Student: The target is Thiaminase-2, with this sequence: MTHPLFDTGFYGRLRQQAGSQWHAYIKHDFVRQLGQGTLPPAAFRHYLTQDYLFLLHFARAWGLLISKLSEPAALRSATASLNAIVSELPLHQAYCQQWGISEAAMASEPEAVETLNYTRYVLDVGHTGDALELLTALMPCVAGLC

The starting minibinder is: ILFSAFNLLITLLEDDARGNPRIEREIGELRDRFNTLTDISEAMERAGDTDSQKMAAVYNGLVSIIDDMALIFARLKA

A model of the two together, with the target as the first chain:
């Protein structure tokens, strides 16, 4: 039986995406349309909802990482990173207010398949692995968010 | 976040590879590459340089380092 994770695995997806610069290109085009006022409102709301859900899971994964660290400098660095992640949430809160929905309602929105795949993979690693394994799994998302 | 996460990952790899000079050397090479990209990124920030080709090169360099770190990680777990 082939191991699909090893054949198409996280490394394969990352290398393919980086080679095409697919994430960076999509993110740049999205930002350009937003700045030009050409982005459809439904697409913006969908994007922001999925970004919100991702950030919540990303923050939880970072919390798992912190629980696996023992060196004070590492703890301080990882805590600062978690704080930076959480500090992005006020933007989503402002749009919830503008749209007349609660933040809890946004948090209850269905996750896209891509979001589910990421969060399940990372959380499985977080529960079964050490700090090195978890941080390695997190790095492609860290790079993709820059 | 990105550069601090890279530093943490490299430190964790170094700790795990302790006693393996071949892998320690490979990690040292990755740290050197990372430091070079950090210097470039800081120089661009100071100069206000937003050239998209330079930014893409820095990004691709970082992704390449991620790939190489993942390969080292896989070898450590073998």
């Amino acid at each position: 039986m082939t191991h699909p994770l090893f054949d198409t695995g996280f490394y394969g997806r990352l290398r393919q995406q980086a080679g095409s610069q697919w994430h960076a290109y999509i993110k740049h085009d999205f930002v350009r349309q937003l700045g030009q006022g050409t982005l459809p409102p439904a697409a913006f709301r969908h994007y922001l909802t999925q970004d919100y859900l991702f950030l919540l899971h990303f923050a939880r994964a970072w919390g798992l990482l912190i629980s696996k660290l023992s060196e004070p400098a590492a703890l301080r660095s990882a805590t600062a990173s978690l704080n930076a992640i959480v500090s992005e949430l006020p933007l989503h809160q402002a749009y919830c207010q503008q749209w007349g929905i609660s933040e809890a309602a946004m948090a209850s929105e269905p996750e896209a398949v891509e979001t589910l795949n990421y969060t399940r993979y990372v959380l499985d690693v977080g529960h079964t692995g050490d700090a090195l394994e978890l941080l390695t799994a997190l790095m492609p998302c860290v790079a993709g968010l820059c | 976040i990105l550069f601090s996460a890279f530093n943490l990952l490299i430190t964790l790899l170094e700790d795990d590879a302790r006693g393996n000079p071949r892998i320690e050397r490979e990690i040292g090479e990755l740290r050197d590459r990372f430091n070079t990209l950090t210097d470039i990124s800081e120089a661009m920030e100071r100069a206000g340089d937003t050239d998209s080709q330079k930014m893409a090169a820095v990004y691709n360099g970082l992704v390449s380092i991620i790939d190489d770190m993942a390969l080292i990680f896989a070898r450590l777990k073998a």

All structures and binding effects discussed here are computed predictions, not measurements.

How does S4N, in the binder's first helix, fare?

Tutor: It is about level with the starting design by the score. Neither binder can be placed reliably on the target, so there are no contacts to compare. The start remains the working design.

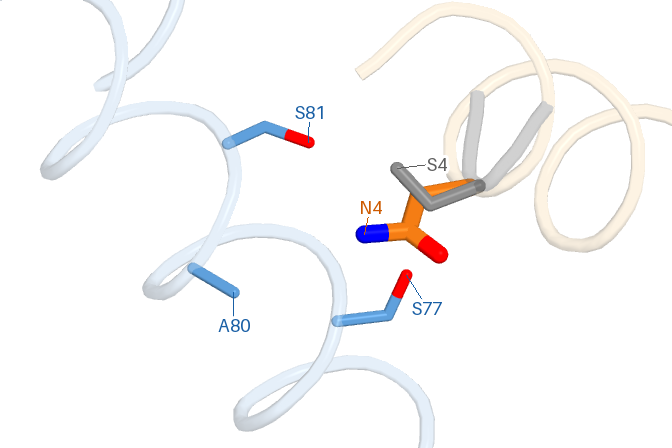
S4N is shown with the old side chain in gray, the new one in orange and target residues S77, A80 and S81 in blue. Dashes in these pictures mark polar contacts in a single prediction; some don't hold up in repeat predictions, and the text doesn't count them.

Student: What about I1M, at the binder's N-terminus?

Tutor: This mutant is superior by the score and becomes the working design. The binder now takes a well-defined position, with M1 against target F58, W62, S81, I85 and V142. Methionine is longer and more flexible than isoleucine, which may let it settle into this largely hydrophobic patch.

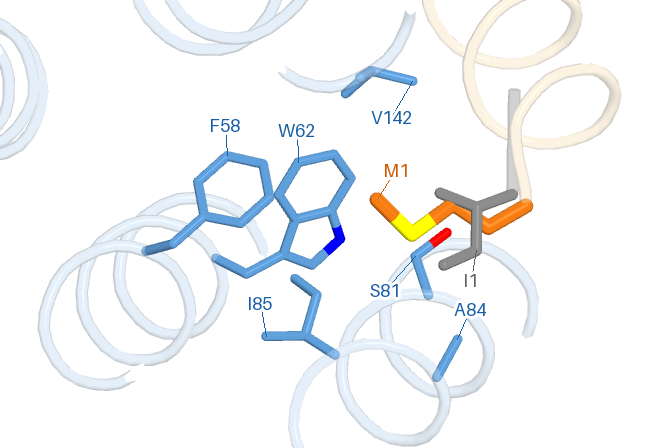
I1M is shown among target F58, W62, S81, A84, I85 and V142.

Student: And L8W, in the first helix?

Tutor: By the score it is far inferior. Binder L8 rests against target A74 and L135, whereas the tryptophan mutant has no dependable placement. The large indole ring probably cannot fit the space that leucine fills, so L8 stays.

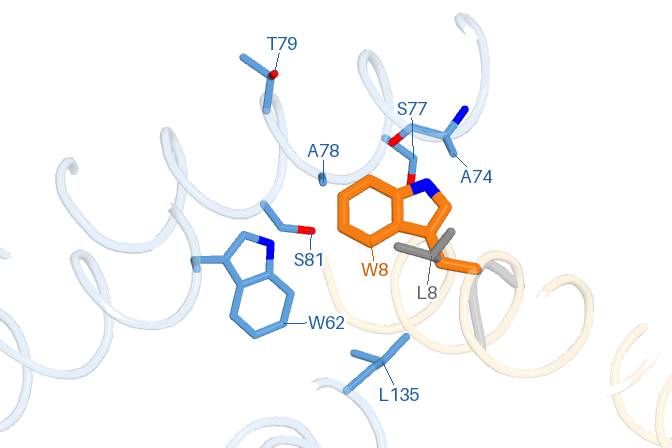
The L8W mutant is laid onto the earlier design's pose, near target W62, A74, S77, A78 and L135.

Student: What does L12A do, one turn farther along?

Tutor: It gives an inferior design by the score. Binder L12 lies against target A131 and L132, and with alanine the binding arrangement becomes uncertain. A lone methyl group is probably too short to reach those nonpolar side chains. Leucine is retained.

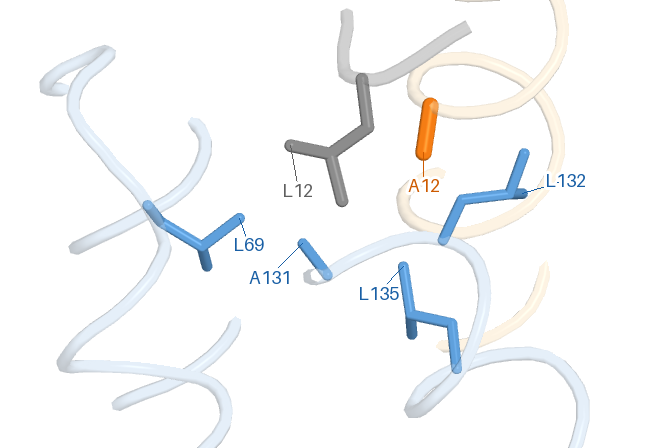
L12A appears beside target L69, A131, L132 and L135.

Student: How about F73V, in the third helix?

Tutor: That mutant is far superior by the score, and the working design now carries I1M and F73V. Binder F73 touches target L132 and E133, while valine touches only L132. The binder also shifts, bringing its L12 against target L69. Removing the bulky ring may allow a better fit elsewhere along the interface.

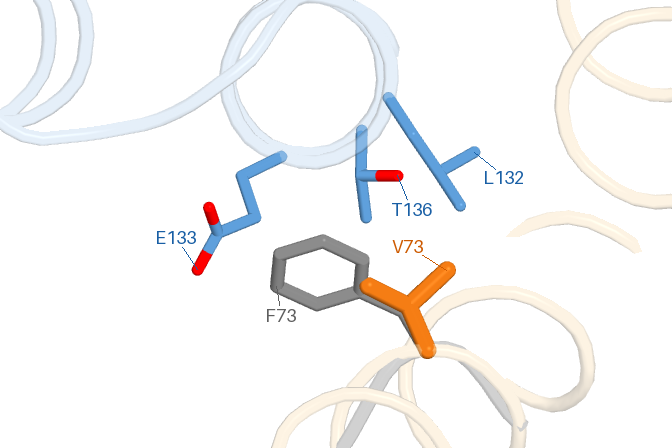
F73V is shown near target L132, E133 and T136, with the old binder laid onto the new pose.

Student: Back in the first helix, what happens with L12W?

Tutor: It is far inferior by the score and is dropped. Binder L12 nestles among target L69, A131 and L132, but tryptophan leaves the binder without a clear position. Since alanine also loses, this site seems to need a nonpolar side chain of intermediate size, long enough to reach without crowding.

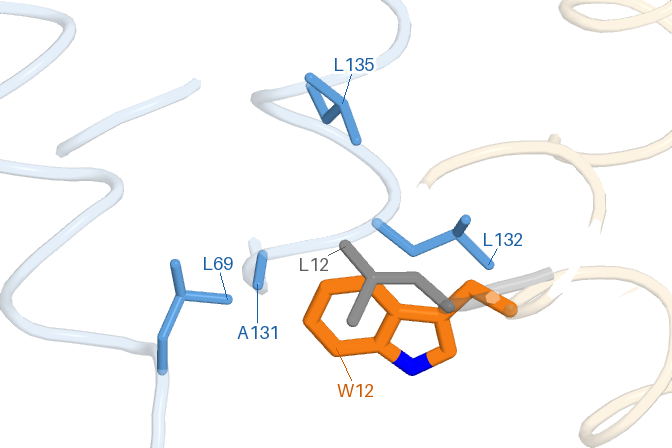
L12W is drawn with target L69, A131, L132 and L135.

Student: And L9R, in the same helix?

Tutor: The score marks it as far inferior, so L9 stays. The leucine contacts target L135 and M139, and no reliable complex emerges with arginine. A likely reason is the cost of burying a long, charged side chain against a hydrophobic surface.

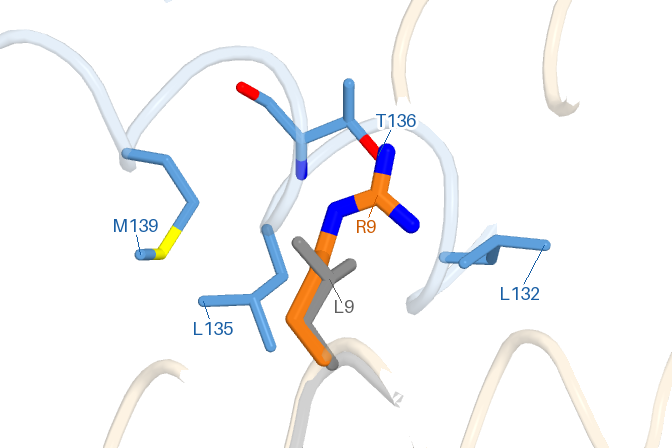
The L9R mutant is laid onto the earlier design's pose, beside target L132, L135, T136 and M139.

Student: What comes of L13G, also in the first helix?

Tutor: It is superior by the score and joins I1M and F73V in the working design. Binder L13 presses on target L132, which glycine only grazes. The binder repositions, and its L12, I66 and V73 gain contacts with target L135, P140 and E133, respectively. Glycine usually destabilizes a helix, but the room it frees here may outweigh that cost.

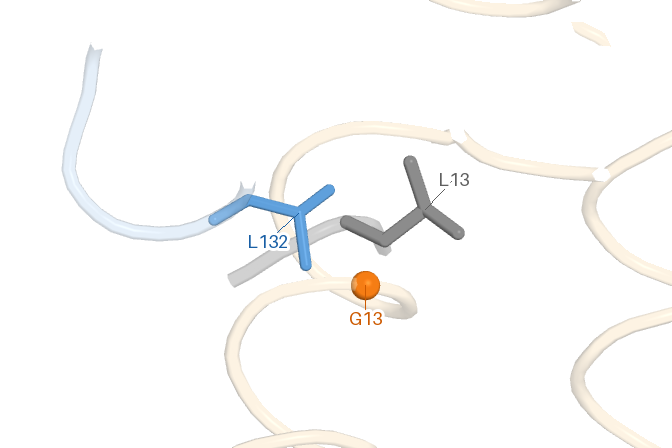
L13G is shown next to target L132.

Student: How does A5I, earlier in that helix, compare?

Tutor: The two designs are roughly tied by the score. Binder A5 touches target M139, and isoleucine reaches W62, S77 and V142 as well. However, the binder moves, and its M1 loses target W62, I85 and V142. The two side chains appear to compete for one patch, so gains and losses may cancel. A5 is kept.

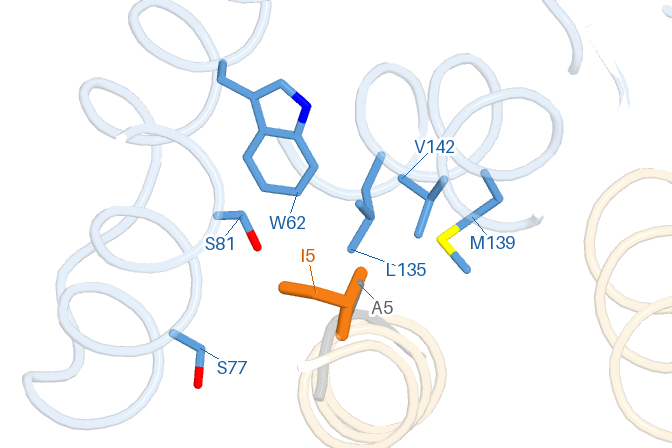
A5I appears among target W62, S77, S81, L135, M139 and V142.

Student: What about I23F, in the second helix?

Tutor: The score is essentially unchanged, and I23 stays. Neither side chain makes a lasting contact with the target. The binder shifts and its K77 loses touch with target L132, apparently at little cost.

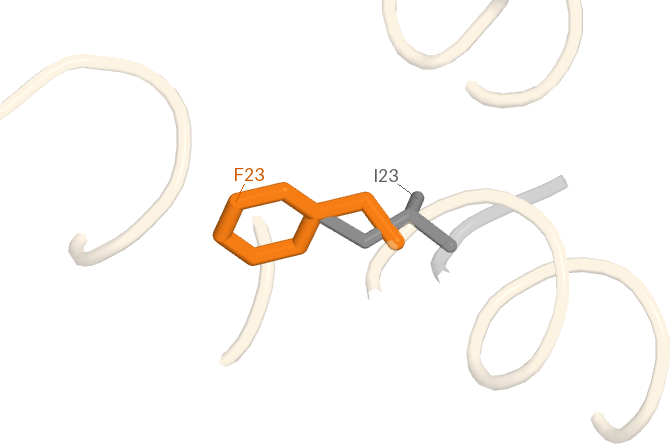
I23F is shown with no target residue close enough to be drawn.

Student: And D67F, in the third helix?

Tutor: It is on a par with the working design by the score and is not adopted. Binder D67 lies against target F10, while phenylalanine meets target L14 and L145 instead. A ring suits those leucines chemically, but it may simply trade one contact patch for another.

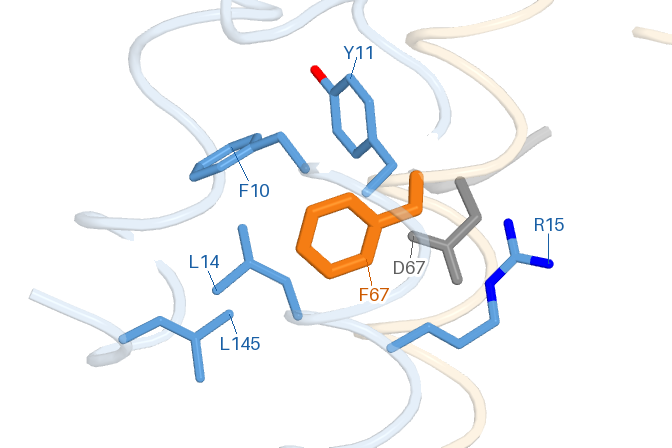
D67F is drawn with target F10, Y11, L14, R15 and L145.

Student: What does D67N do at that position?

Tutor: By the score it makes little difference, so D67 remains. Asparagine has a similar size without the charge, and it holds no consistent contact with target F10 or any other target residue. Together, the two mutants suggest that neither the charge nor the F10 contact matters much.

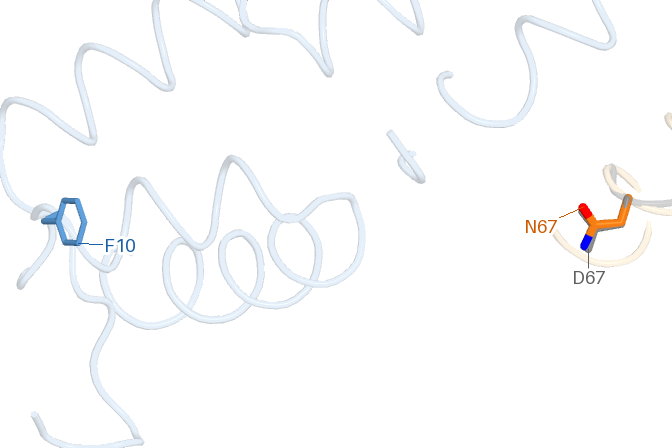
D67N is shown near target F10.

Student: How does L9V, in the first helix, turn out?

Tutor: About even by the score, and L9 is retained. Leucine contacts target L135, T136 and M139, and valine keeps L135 and M139. Meanwhile, binder A5 gains target V142 and binder V73 gains target T136, which may compensate. Set beside L9R, this suggests that nonpolar character matters more here than the exact shape of leucine.

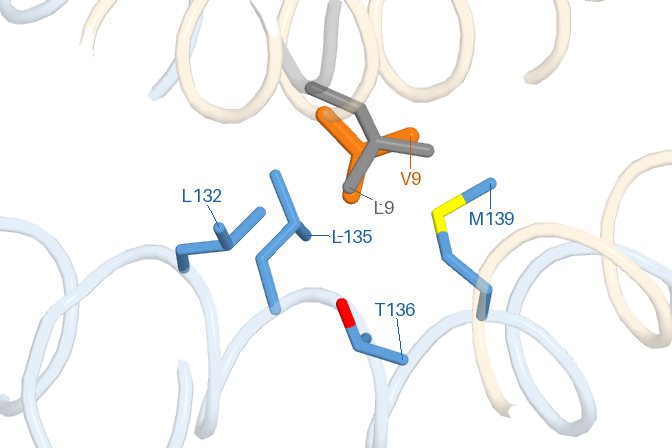
L9V appears beside target L132, L135, T136 and M139.

Student: And S4A, near the start of that helix?

Tutor: The substitution is neutral by the score and is left out. Binder S4 only brushes target S77 and S81, and alanine just brushes S77. The serine hydroxyl seems to contribute little.

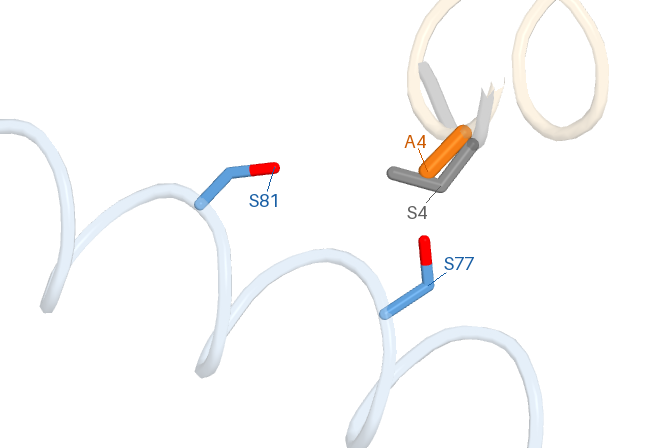
S4A is drawn with target S77 and S81.

Student: What about M69N, in the third helix?

Tutor: It roughly matches the working design by the score, so M69 stays. Methionine hardly reaches target T136, whereas asparagine forms a hydrogen bond with it. Binder M55 also gains target F10 and L14, and binder Y59 gains target R15, while binder M1 loses target V142. The contacts do not explain why these gains bring no benefit, though a new hydrogen bond often only replaces one to water.

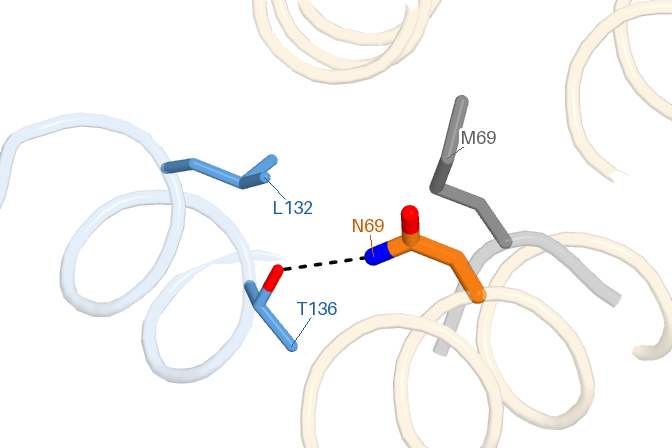
M69N is shown beside target L132 and T136.

Student: How does G13V, in the first helix, do?

Tutor: This mutant is inferior by the score, and glycine is kept. Valine rests on target L132, which glycine scarcely meets. Binder A5 exchanges target M139 for V142, binder L9 loses target T136, and binder Y59 loses its hydrogen bond to the backbone of target A143. As with leucine, bulk at this position seems to buy a local contact at the expense of the wider fit.

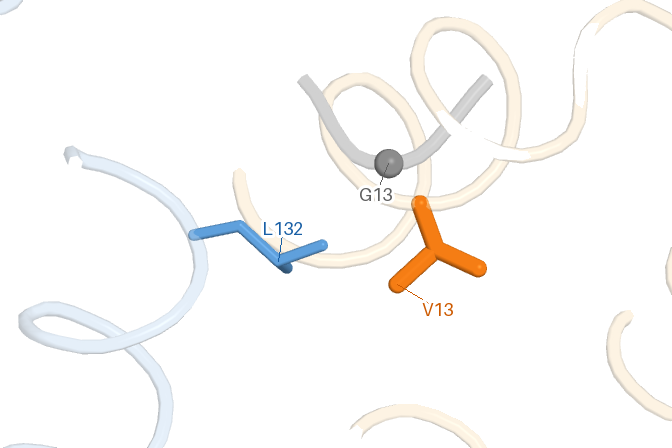
G13V appears next to target L132.

Student: And R22E, in the second helix?

Tutor: There is no appreciable change by the score, and R22 remains. Neither residue engages the target consistently, which is probably why reversing the charge has so little effect.

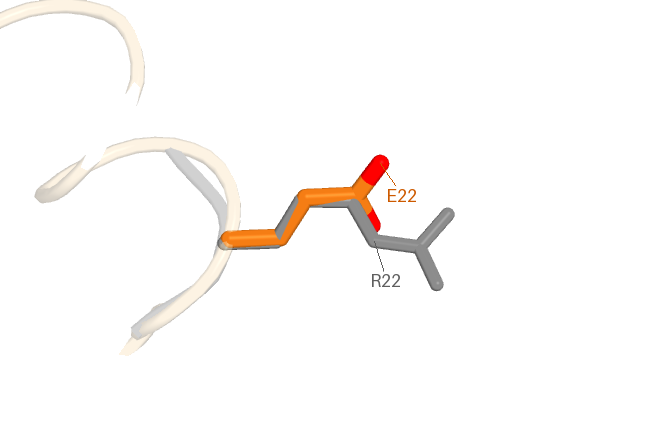
R22E is shown with the old binder laid onto the new pose and no target residue close enough to be drawn.

Student: What happens with V73T, in the third helix?

Tutor: By the score the mutant is comparable, so V73 stays. Threonine keeps valine's contacts with target L132 and E133 and adds a hydrogen bond to target T136. The two side chains have nearly the same shape, which suggests that compact size counts for more here than polarity.

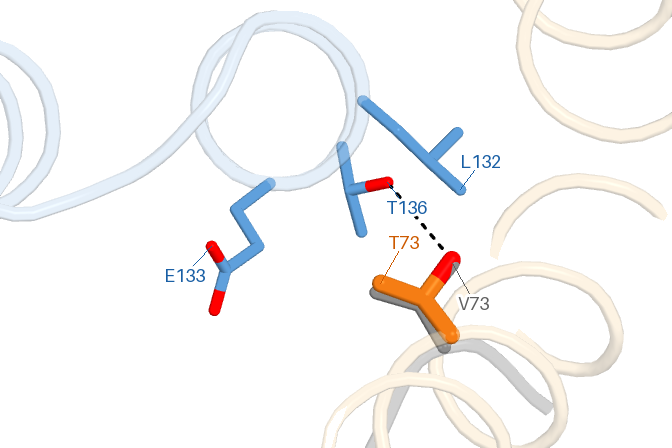
V73T is drawn with target L132, E133 and T136.

Student: Which design is best overall?

Tutor: The one carrying I1M, L13G and F73V. It is far superior to the start by the score, and its interface is predicted with confidence. Its sequence is: MLFSAFNLLITLGEDDARGNPRIEREIGELRDRFNTLTDISEAMERAGDTDSQKMAAVYNGLVSIIDDMALIVARLKA

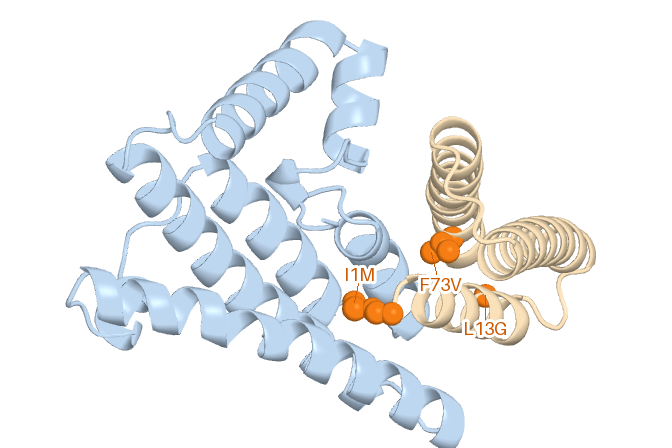
The whole final complex is shown with the target in pale blue, the binder in pale orange and the substitutions I1M, L13G and F73V as orange spheres.

Student: So what does this target want from a binder?

Tutor: The predictions favor a hydrophobic face along the binder's N-terminus and first helix. Methionine is preferred to isoleucine at position 1, against target W62, S81, I85 and V142. Binder L8, L9 and L12 all meet target L135 and between them cover its neighbors, including L69, A74, L132 and M139. Medium-sized nonpolar side chains suit these positions, with valine tolerated at 9. Binder A5 and F6 also lie on target M139, and binder L2 on target V142 and A143.

The third helix completes the modelled interface. Binder Y59 hydrogen-bonds to the backbone of target A143, binder V63 meets target L145, binder I66 meets target M139 and P140, and binder K77 forms a salt bridge with target D130. Binder D16 touches target L132 but brings a like charge close to that same D130. No mutant tests these binder positions, so their importance is uncertain.

Around target L132, the predictions favor leaving room, with glycine at binder position 13 and a compact valine or threonine at 73. They disfavor tryptophan at 8 or 12, alanine at 12, arginine at 9, leucine or valine at 13, and phenylalanine at 73. The substitutions tried at binder positions 4, 5, 22, 23, 67 and 69 change little, even when they add contacts, so the fit of the whole hydrophobic face appears to matter most.